# Tuning a nanobody against the molybdopterin synthase sulfur carrier subunit

The starting design is a 122-residue nanobody that sits against its target, the molybdopterin synthase sulfur carrier subunit, using all three of its binding loops (CDRs). Every structure and binding effect described here comes from prediction rather than measurement.

Target: MDDLGSDIKAVKIKLLFFGSLAESMGEREIEVVLSKGTTISQLLDRFQLSDIVNNGVKVAINGEIIQNHGEIIADSSEVAFLPPFSGG

Starting design: EVQLVESGGGLVQPGGSLTLSCAASGFSIFYWLMAWYRQAPGKKRELVAGIDNRGSTKYMDSVKGRFTISRDNAKNSVYLQMNSLRAEDTAVYYCARLFPTDTYGESNVTSWGQGTLVTVSS

In silico complex, binder last:
Amino acid sequence: MDDLGSDIKAVKIKLLFFGSLAESMGEREIEVVLSKGTTISQLLDRFQLSDIVNNGVKVAINGEIIQNHGEIIADSSEVAFLPPFSGG
Amino acid sequence: EVQLVESGGGLVQPGGSLTLSCAASGFSIFYWLMAWYRQAPGKKRELVAGIDNRGSTKYMDSVKGRFTISRDNAKNSVYLQMNSLRAEDTAVYYCARLFPTDTYGESNVTSWGQGTLVTVSS
């Protein structure tokens, strides 16, 4: 059954993928459950998105482009990945 | 459209081997955890093996040393090499895509294949 056998509290967030990234991910929008306290940096690492963000994909939380990837992702956040090609 | 298509199932004698393949389309497996689950008649579906997006693997205890999961990102495919097959390995085997988390619970599965039947019988 579940590999989540711990007492870790979780947050539910929405990931939004734009442009060619949406094609590569196979989704434009997904809902994910993360452990409470997960940072943007940890999310990027888990999805192997760190390299593309380092190469120009922007990260926005609730519509605002963010620079601090050590920020903890709050419950119900929308995290968008904006490739530079799409003008975003 | 996201699709996972399994192949390689069949009838095999105890002690035999099979290789299952899972061809993915509509997305790149590079970003995702991939796994094989199985369901025997009358039983709950169970994790057999998983491989994370960095190549780290996990196996259920009863298949350790006999089964090997692998991924080929260039071919967008996942494989399950099954050796030393036993009657209890008889099941429908499903390829699954999961969120890249620390867990392989079915609540993390985002897409399932249709399955391929493996029958181990003398």
């Amino acid at each position: 059954m579940d590999d989540l056998g711990s007492d870790i509290k979780a947050v539910k967030i929405k990931l939004l993928f734009f442009g060619s990234l949406a094609e590569s991910m196979g989704e434009r929008e997904i809902e994910v459950v993360l452990s409470k306290g997960t940072t943007i940096s940890q999310l990027l690492d888990r999805f192997q998105l760190s390299d593309i963000v380092n190469n120009g994909v922007k990260v926005a939380i609730n519509g605002e482009i963010i620079q601090n990837h050590g920020e903890i992702i709050a419950d119900s956040s929308e995290v968008a990945f904006l490739p530079p090609f799409s003008g975003g | 459209e996201v699709q996972l298509v399994e192949s390689g199932g069949g009838l095999v004698q105890p002690g035999g081997s099979l290789t299952l393949s899972c061809a993915a389309s509509g997305f790149s497996i590079f970003y995702w955890l991939m796994a094989w689950y199985r369901q025997a008649p009358g039983k709950k579906r169970e994790l057999v093996a998983g491989i994370d997006n960095r190549g780290s693997t996990k196996y259920m205890d009863s298949v350790k040393g006999r089964f090997t999961i692998s991924r080929d990102n260039a071919k967008n495919s996942v494989y399950l090499q099954m050796n030393s097959l036993r009657a209890e390995d008889t099941a429908v085997y499903y390829c699954a895509r999961l969120f890249p988390t620390d867990t392989y619970g079915e609540s993390n599965v985002t897409s399932w294949g249709q399955g391929t039947l493996v029958t181990v019988s003398s």

Numbering is sequential along each chain, not by an antibody scheme. In CDR1, binder residues S28, Y31 and W32 meet the target helix bearing S24 and M25. CDR2 reaches a second target stretch, D45 to Q48. In CDR3, binder R97 pairs with target E27, while binder F99 lies on the target strand at I30 and V32.

Each mutant is made from the best design so far, and its substitutions carry forward only if predicted binding improves.

## 1. Position 100

Binder P100, in CDR3, rests against target R46 and F47. What is P to E at position 100 likely to do to binding?

Likely nothing, so P stays. The new side chain only grazes target V33 and R46, but binder W32 now reaches target I30 and binder F99 reaches target F47. These gains may offset the lost packing.

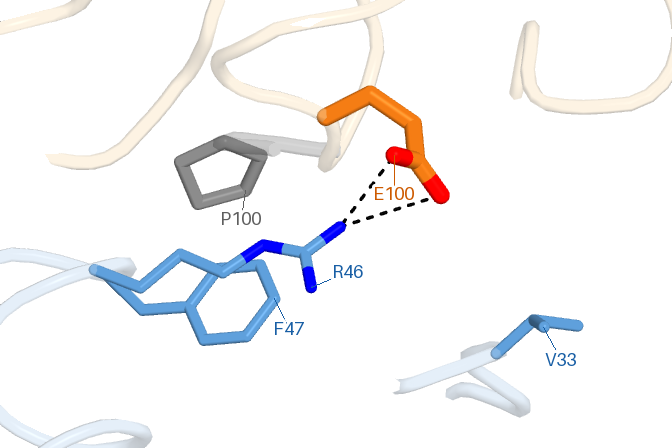
P to E at position 100, with the old side chain in gray, the new one in orange, and target V33, R46 and F47 in blue. Throughout, dashed lines are the polar contacts of just the one model drawn; the description keeps to bonds found in a majority of the models.

## 2. Position 31

Binder Y31, in CDR1, nestles against target S24, M25 and L49. True or false: the mutant with Y to V at position 31 would outperform the best design so far.

False: it is predicted to underperform badly, with no reliable bound position. Y31 spans two helical stretches of the target, and the small, branched V probably cannot reproduce that fit.

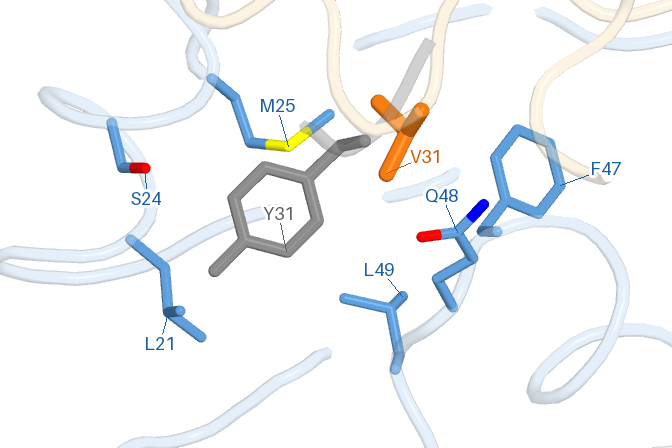
Y to V at position 31, near target S24, M25 and L49.

## 3. Positions 27 and 53

Binder F27, in CDR1, only brushes target E23 to G26. Binder N53, in CDR2, hydrogen-bonds to the backbone of target R46 and meets Q48 through packing and a backbone hydrogen bond. How does F to N at position 27, together with N to I at position 53, compare with the best design so far?

It probably falls far short, and the model cannot place it with confidence. Losing the polar side chain at 53 is a plausible cause, although F27 might help shape CDR1. The two effects cannot be separated.

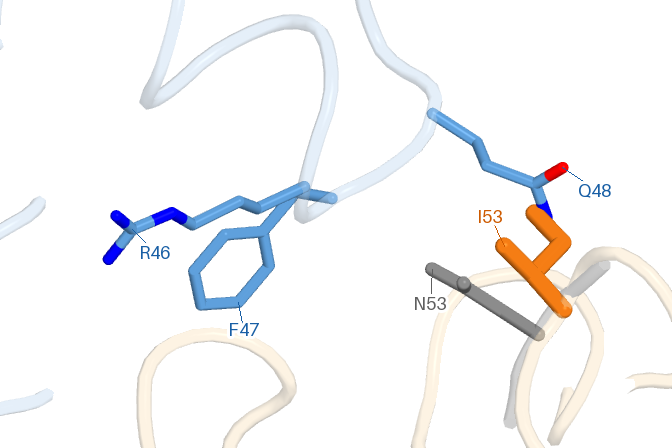
N to I at position 53, overlaid on the earlier pose beside target R46, F47 and Q48.

## 4. Positions 54 and 97

Binder R54, in CDR2, forms a salt bridge with target D45 and hydrogen-bonds to its backbone. Binder R97 forms a salt bridge with target E27. What are R to G at position 54 and R to A at position 97 likely to do together?

They likely diminish binding sharply, and no dependable complex emerges. Removing the partners of two acidic target residues may explain this, but the mutant does not show which loss matters more.

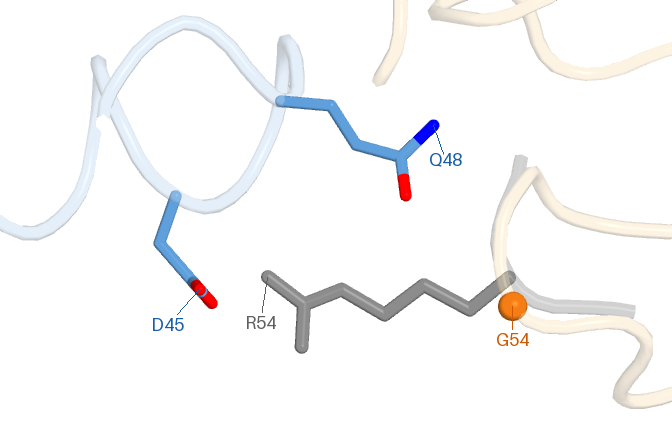
R to G at position 54, overlaid on the earlier pose beside target D45 and Q48.

## 5. Position 99

Binder F99, in CDR3, lies on target I30 and V32. True or false: F to M at position 99 would improve on the best design so far.

True: predicted binding improves, and the substitution carries forward. M99 keeps both contacts and adds target F47, while binder W32 gains target I30. A flexible hydrophobic chain may settle between strand and helix more easily than a rigid ring.

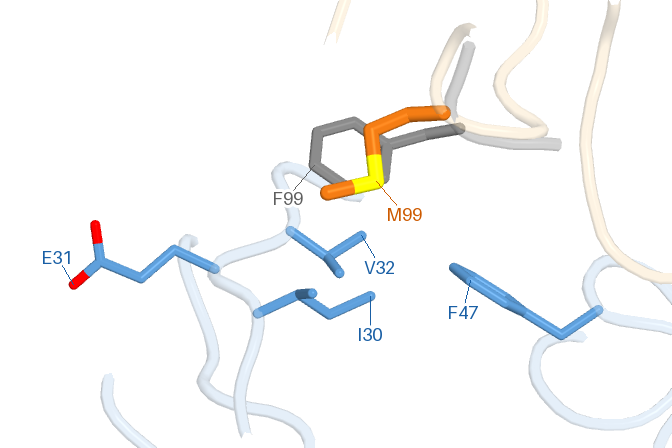
F to M at position 99, with target I30, E31, V32 and F47.

## 6. Position 28

Binder S28, in CDR1, shares a backbone-to-backbone hydrogen bond with target S24. How does S to L at position 28 compare with the best design so far?

It probably underperforms, so S stays. L28 keeps the bond and adds packing against target S24, so the contacts do not explain the decline. A hydrophobic side chain may simply suit this part of the loop poorly.

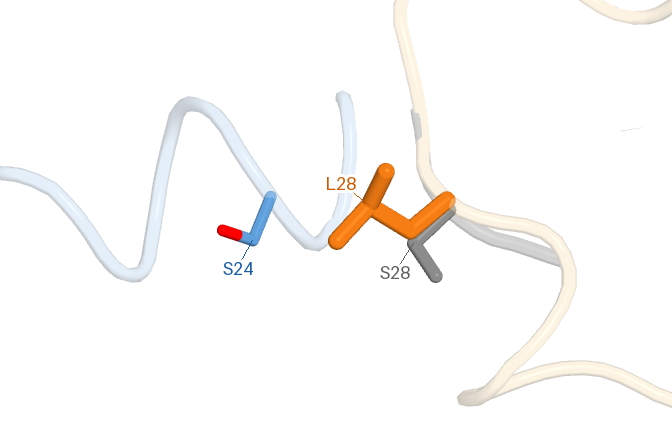
S to L at position 28, beside target S24.

## 7. Position 31

Binder Y31 contacts target S24, M25 and L49. What is Y to K at position 31 likely to do to binding?

Likely diminish it greatly. The mutant finds no convincing placement on the target. K has length but no ring, and its charge would presumably be unwelcome beside the target's hydrophobic M25 and L49.

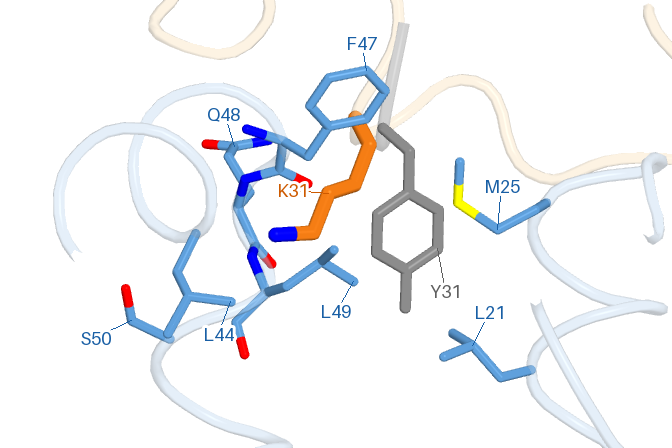
Y to K at position 31, overlaid on the earlier pose near target L21, M25 and L49.

## 8. Position 31

The ring of binder Y31 sits by target S24, M25 and L49. True or false: the mutant with Y to F at position 31 would outperform the best design so far.

False: it is expected to bind far less well, and its bound position is uncertain. F lacks only the hydroxyl, which suggests that this group matters, although the modelled contacts identify no hydrogen bond for it.

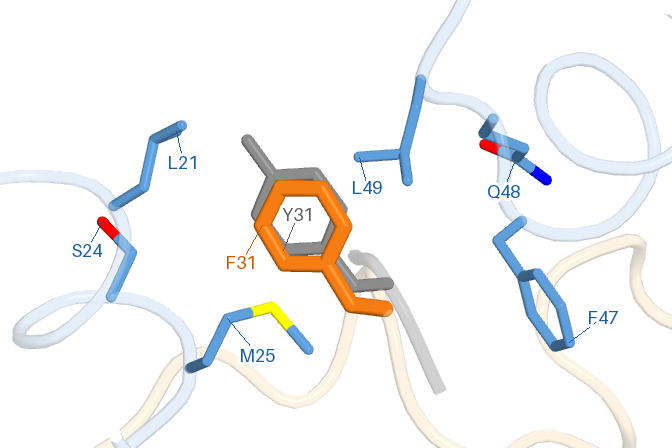
Y to F at position 31, near target S24, M25 and L49.

## 9. Positions 54 and 99

Binder R54 engages target D45 through packing, a salt bridge and a hydrogen bond to its backbone. Binder M99 touches target I30, V32 and F47. How does R to K at position 54, together with M to L at position 99, compare with the best design so far?

It probably outperforms it, and both substitutions carry forward. In this model K54 keeps only the hydrogen bond, and L99 touches only target V32. These sparser contacts do not explain the gain, and neither substitution can take the credit alone.

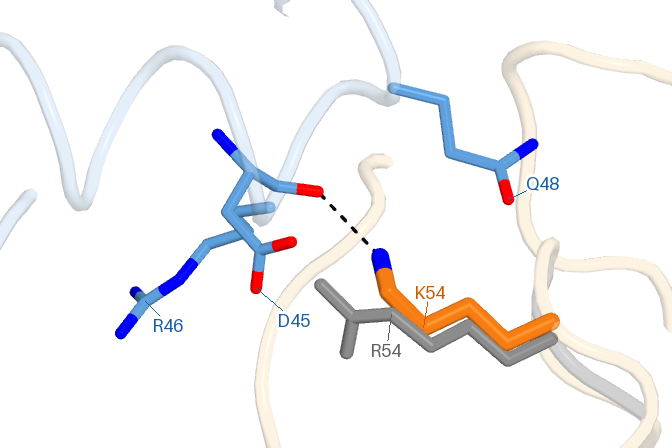
R to K at position 54, with target D45, R46 and Q48.

## 10. Position 53

Binder N53 hydrogen-bonds to the backbone of target R46 and also engages Q48. What is N to L at position 53 likely to do to binding?

Likely diminish it severely. L53 lies against target F47 and Q48, but the hydrogen bonds to R46 and Q48 are gone. A nonpolar side chain of similar size apparently cannot replace the amide.

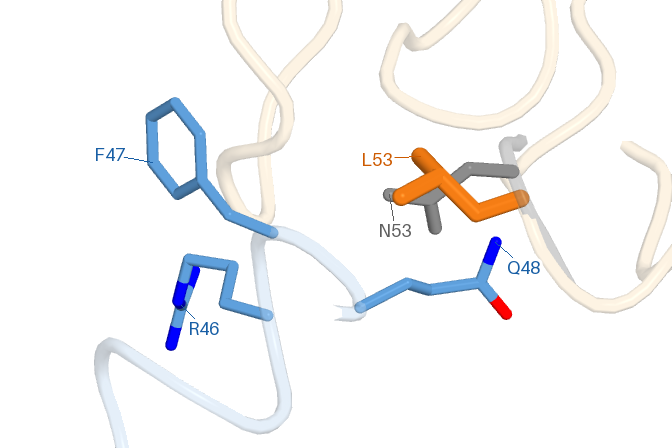
N to L at position 53, with target R46, F47 and Q48.

## 11. Position 30

Binder F30, in CDR1, leans on target Q48 and hydrogen-bonds to it through its own backbone. True or false: F to K at position 30 would improve on the best design so far.

False: predicted binding is far worse. K30 hardly reaches target Q48, and binder K54 loses its hydrogen bond to target D45. The ring may therefore help hold both CDR1 and CDR2 against the target.

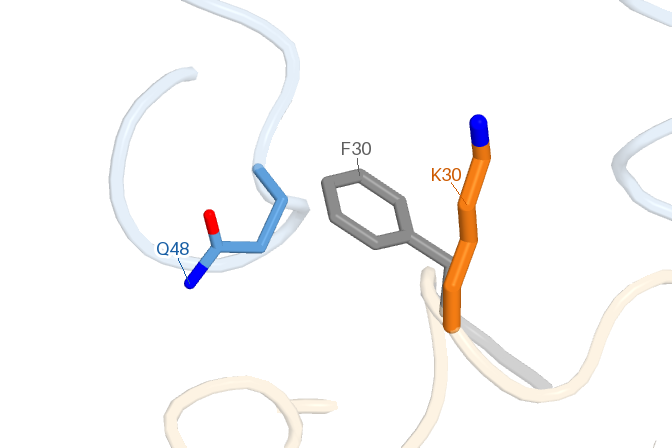
F to K at position 30, beside target Q48.

## 12. Position 31

Binder Y31 still rests on target S24, M25 and L49. How does Y to M at position 31 compare with the best design so far?

It probably underperforms by a wide margin, and no trustworthy pose results. With V, K and F also faring badly, the site seems to need both the ring and the hydroxyl of Y.

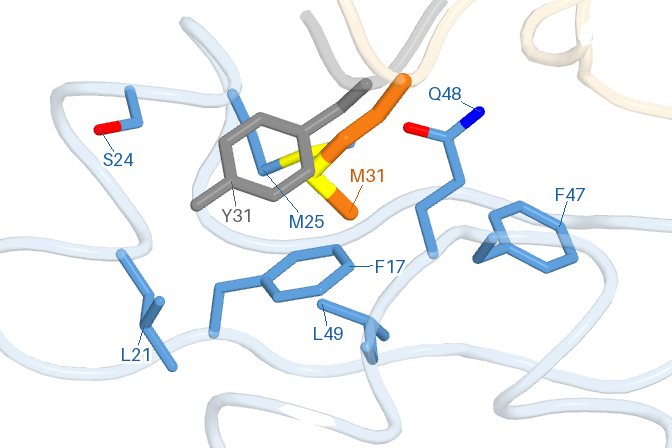
Y to M at position 31, near target S24, M25 and L49.

## 13. Position 28

Binder S28 meets target S24 backbone to backbone. What is S to Q at position 28 likely to do to binding?

Likely nothing, so S stays. Q28 preserves the hydrogen bond and adds contact with target S24, just as L did. Its polarity may be why it avoids the penalty predicted for L.

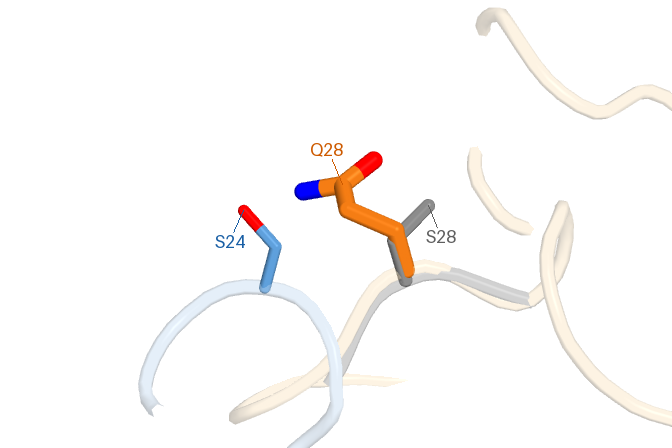
S to Q at position 28, beside target S24.

## 14. Position 32

Binder W32, in CDR1, covers target M25, E27 and I30 and hydrogen-bonds to the M25 backbone. True or false: the mutant with W to S at position 32 would outperform the best design so far.

False: it is predicted to do much worse, with no well-defined complex. The indole offers a broad surface and a hydrogen-bond donor together, and S is probably too short to stand in for either.

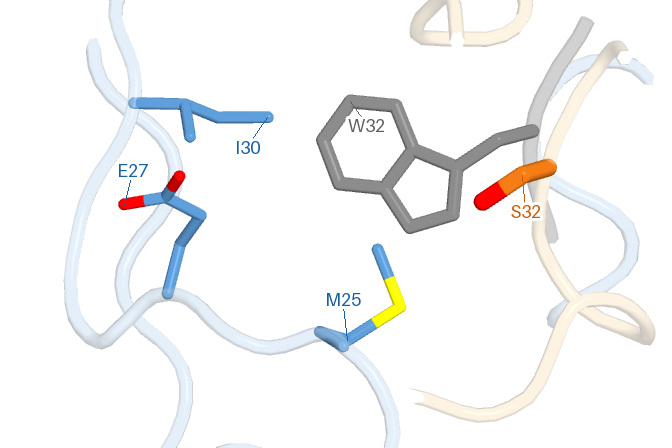
W to S at position 32, with target M25, E27 and I30.

## 15. Position 33

Binder L33, in CDR1, makes no consistent contact with the target. How does L to N at position 33 compare with the best design so far?

It probably outperforms it, and the substitution carries forward. N33 has no consistent target contact either, so contacts cannot explain the gain. An indirect effect on the loop carrying binder Y31 and W32 is one possibility.

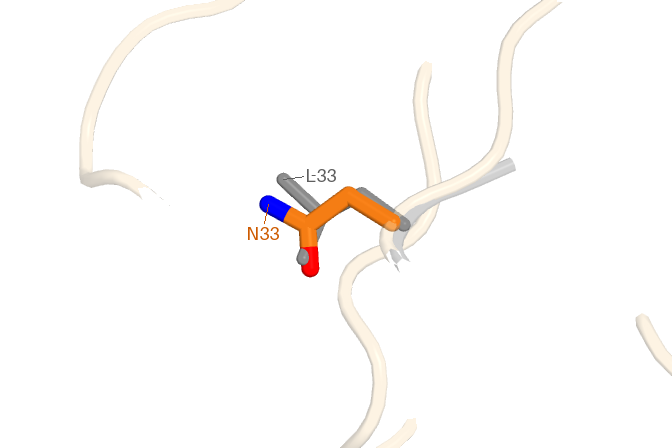
L to N at position 33, with no target residue close enough to be drawn.

## 16. Position 99

Binder L99 sits against target V32. What is L to P at position 99 likely to do to binding?

Likely nothing, so L stays. P99 also touches target V32, suggesting that a compact nonpolar residue suffices here and that CDR3 tolerates the more constrained backbone.

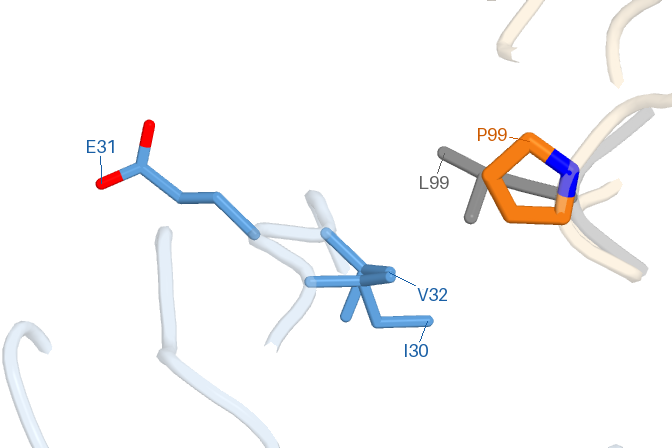
L to P at position 99, with target I30, E31 and V32.

## 17. Position 97

Binder R97 lies against target E27, forms a salt bridge with it and now also hydrogen-bonds to the backbone of target M25. True or false: R to N at position 97 would improve on the best design so far.

False: computed binding drops steeply, and the mutant cannot be reliably positioned. Short, neutral N presumably loses both the reach and the charge pairing. Here R97 is replaced alone, so it appears to matter in its own right.

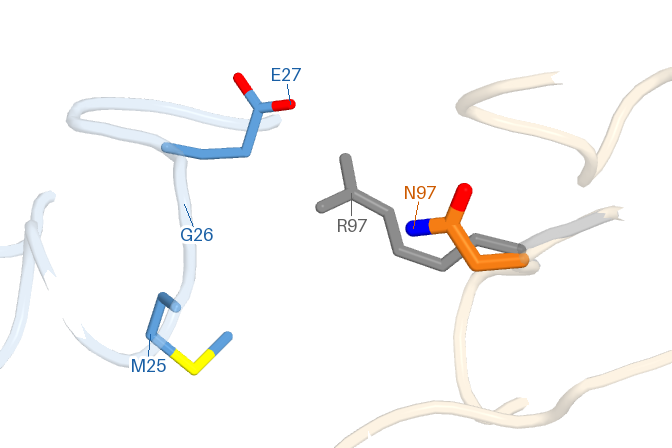
R to N at position 97, overlaid on the earlier pose beside target M25, G26 and E27.

## 18. Position 28

The backbone of binder S28 hydrogen-bonds to that of target S24. How does S to D at position 28 compare with the best design so far?

It probably matches it, so S stays. D28 retains the bond and adds packing on target S24. As with Q, a position that works through its backbone seems to accept another polar side chain.

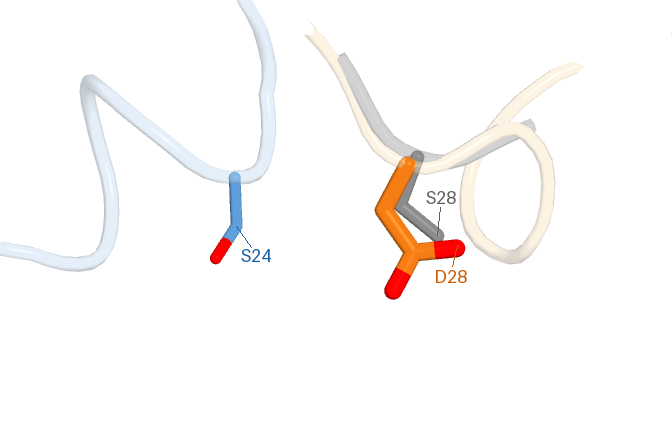
S to D at position 28, beside target S24.

## 19. Position 53

Binder N53 bonds to the backbone of target R46 and also holds Q48. What is N to E at position 53 likely to do to binding?

Likely diminish it greatly. E53 keeps the packing and backbone hydrogen bond with target Q48 but loses the bond to R46. Like I and L, a charged E side chain cannot donate a hydrogen bond, which points to the amide of N as the important feature.

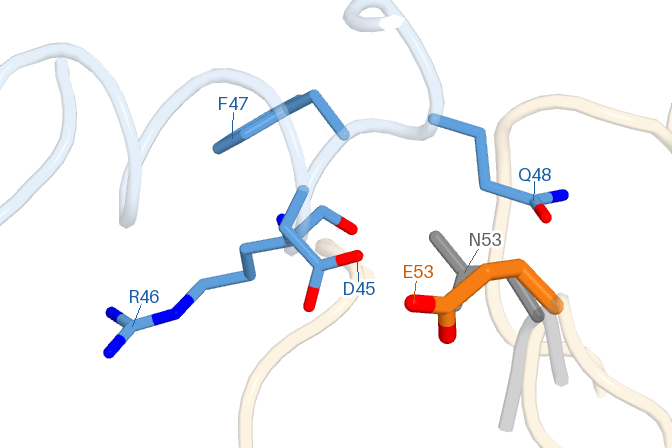
N to E at position 53, with target D45, R46, F47 and Q48.

## The best design and what the target favors

Mutant 15 is the best overall, with a confidently modelled interface and far better predicted binding than the start. Its net substitutions are L to N at position 33, R to K at position 54 and F to L at position 99.

Final design: EVQLVESGGGLVQPGGSLTLSCAASGFSIFYWNMAWYRQAPGKKRELVAGIDNKGSTKYMDSVKGRFTISRDNAKNSVYLQMNSLRAEDTAVYYCARLLPTDTYGESNVTSWGQGTLVTVSS

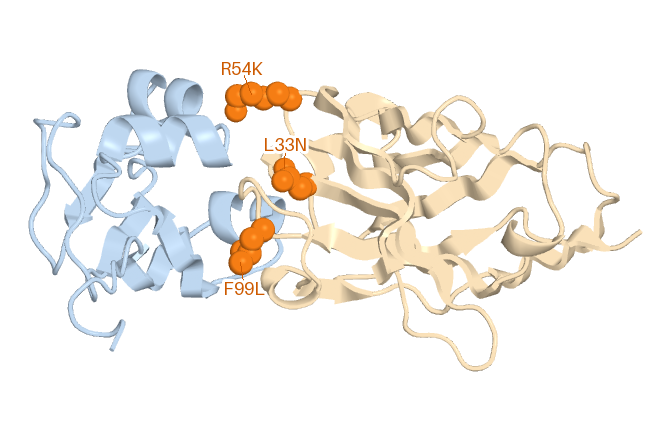
The final complex, with the target in pale blue, the binder in pale orange and the side chains that differ from the start as orange spheres.

The predictions favor a binder whose CDR1 presents three aromatic residues: F30 against target Q48, Y31 across target S24, M25 and L49, and W32 over target M25, E27 and I30. They also favor an amide at binder position 53 for the backbone of target R46, and a long, positive side chain at 97 for target E27. Binder K54 forms a salt bridge with target D45 in the final model, though no mutant changes that position alone.

Other binder positions allow more freedom. Position 99 accepts nonpolar residues against target V32, with M predicted to beat F and P to match L. Position 28 tolerates polar S, Q or D, and position 100 accepts E as well as P in the starting design. At 33, N is favored over L despite making no steady target contact.

The predictions argue against replacing Y31, even with F, removing the rings at 30 or 32, giving up the amide at 53, putting a short, neutral residue at 97, or placing hydrophobic L at 28.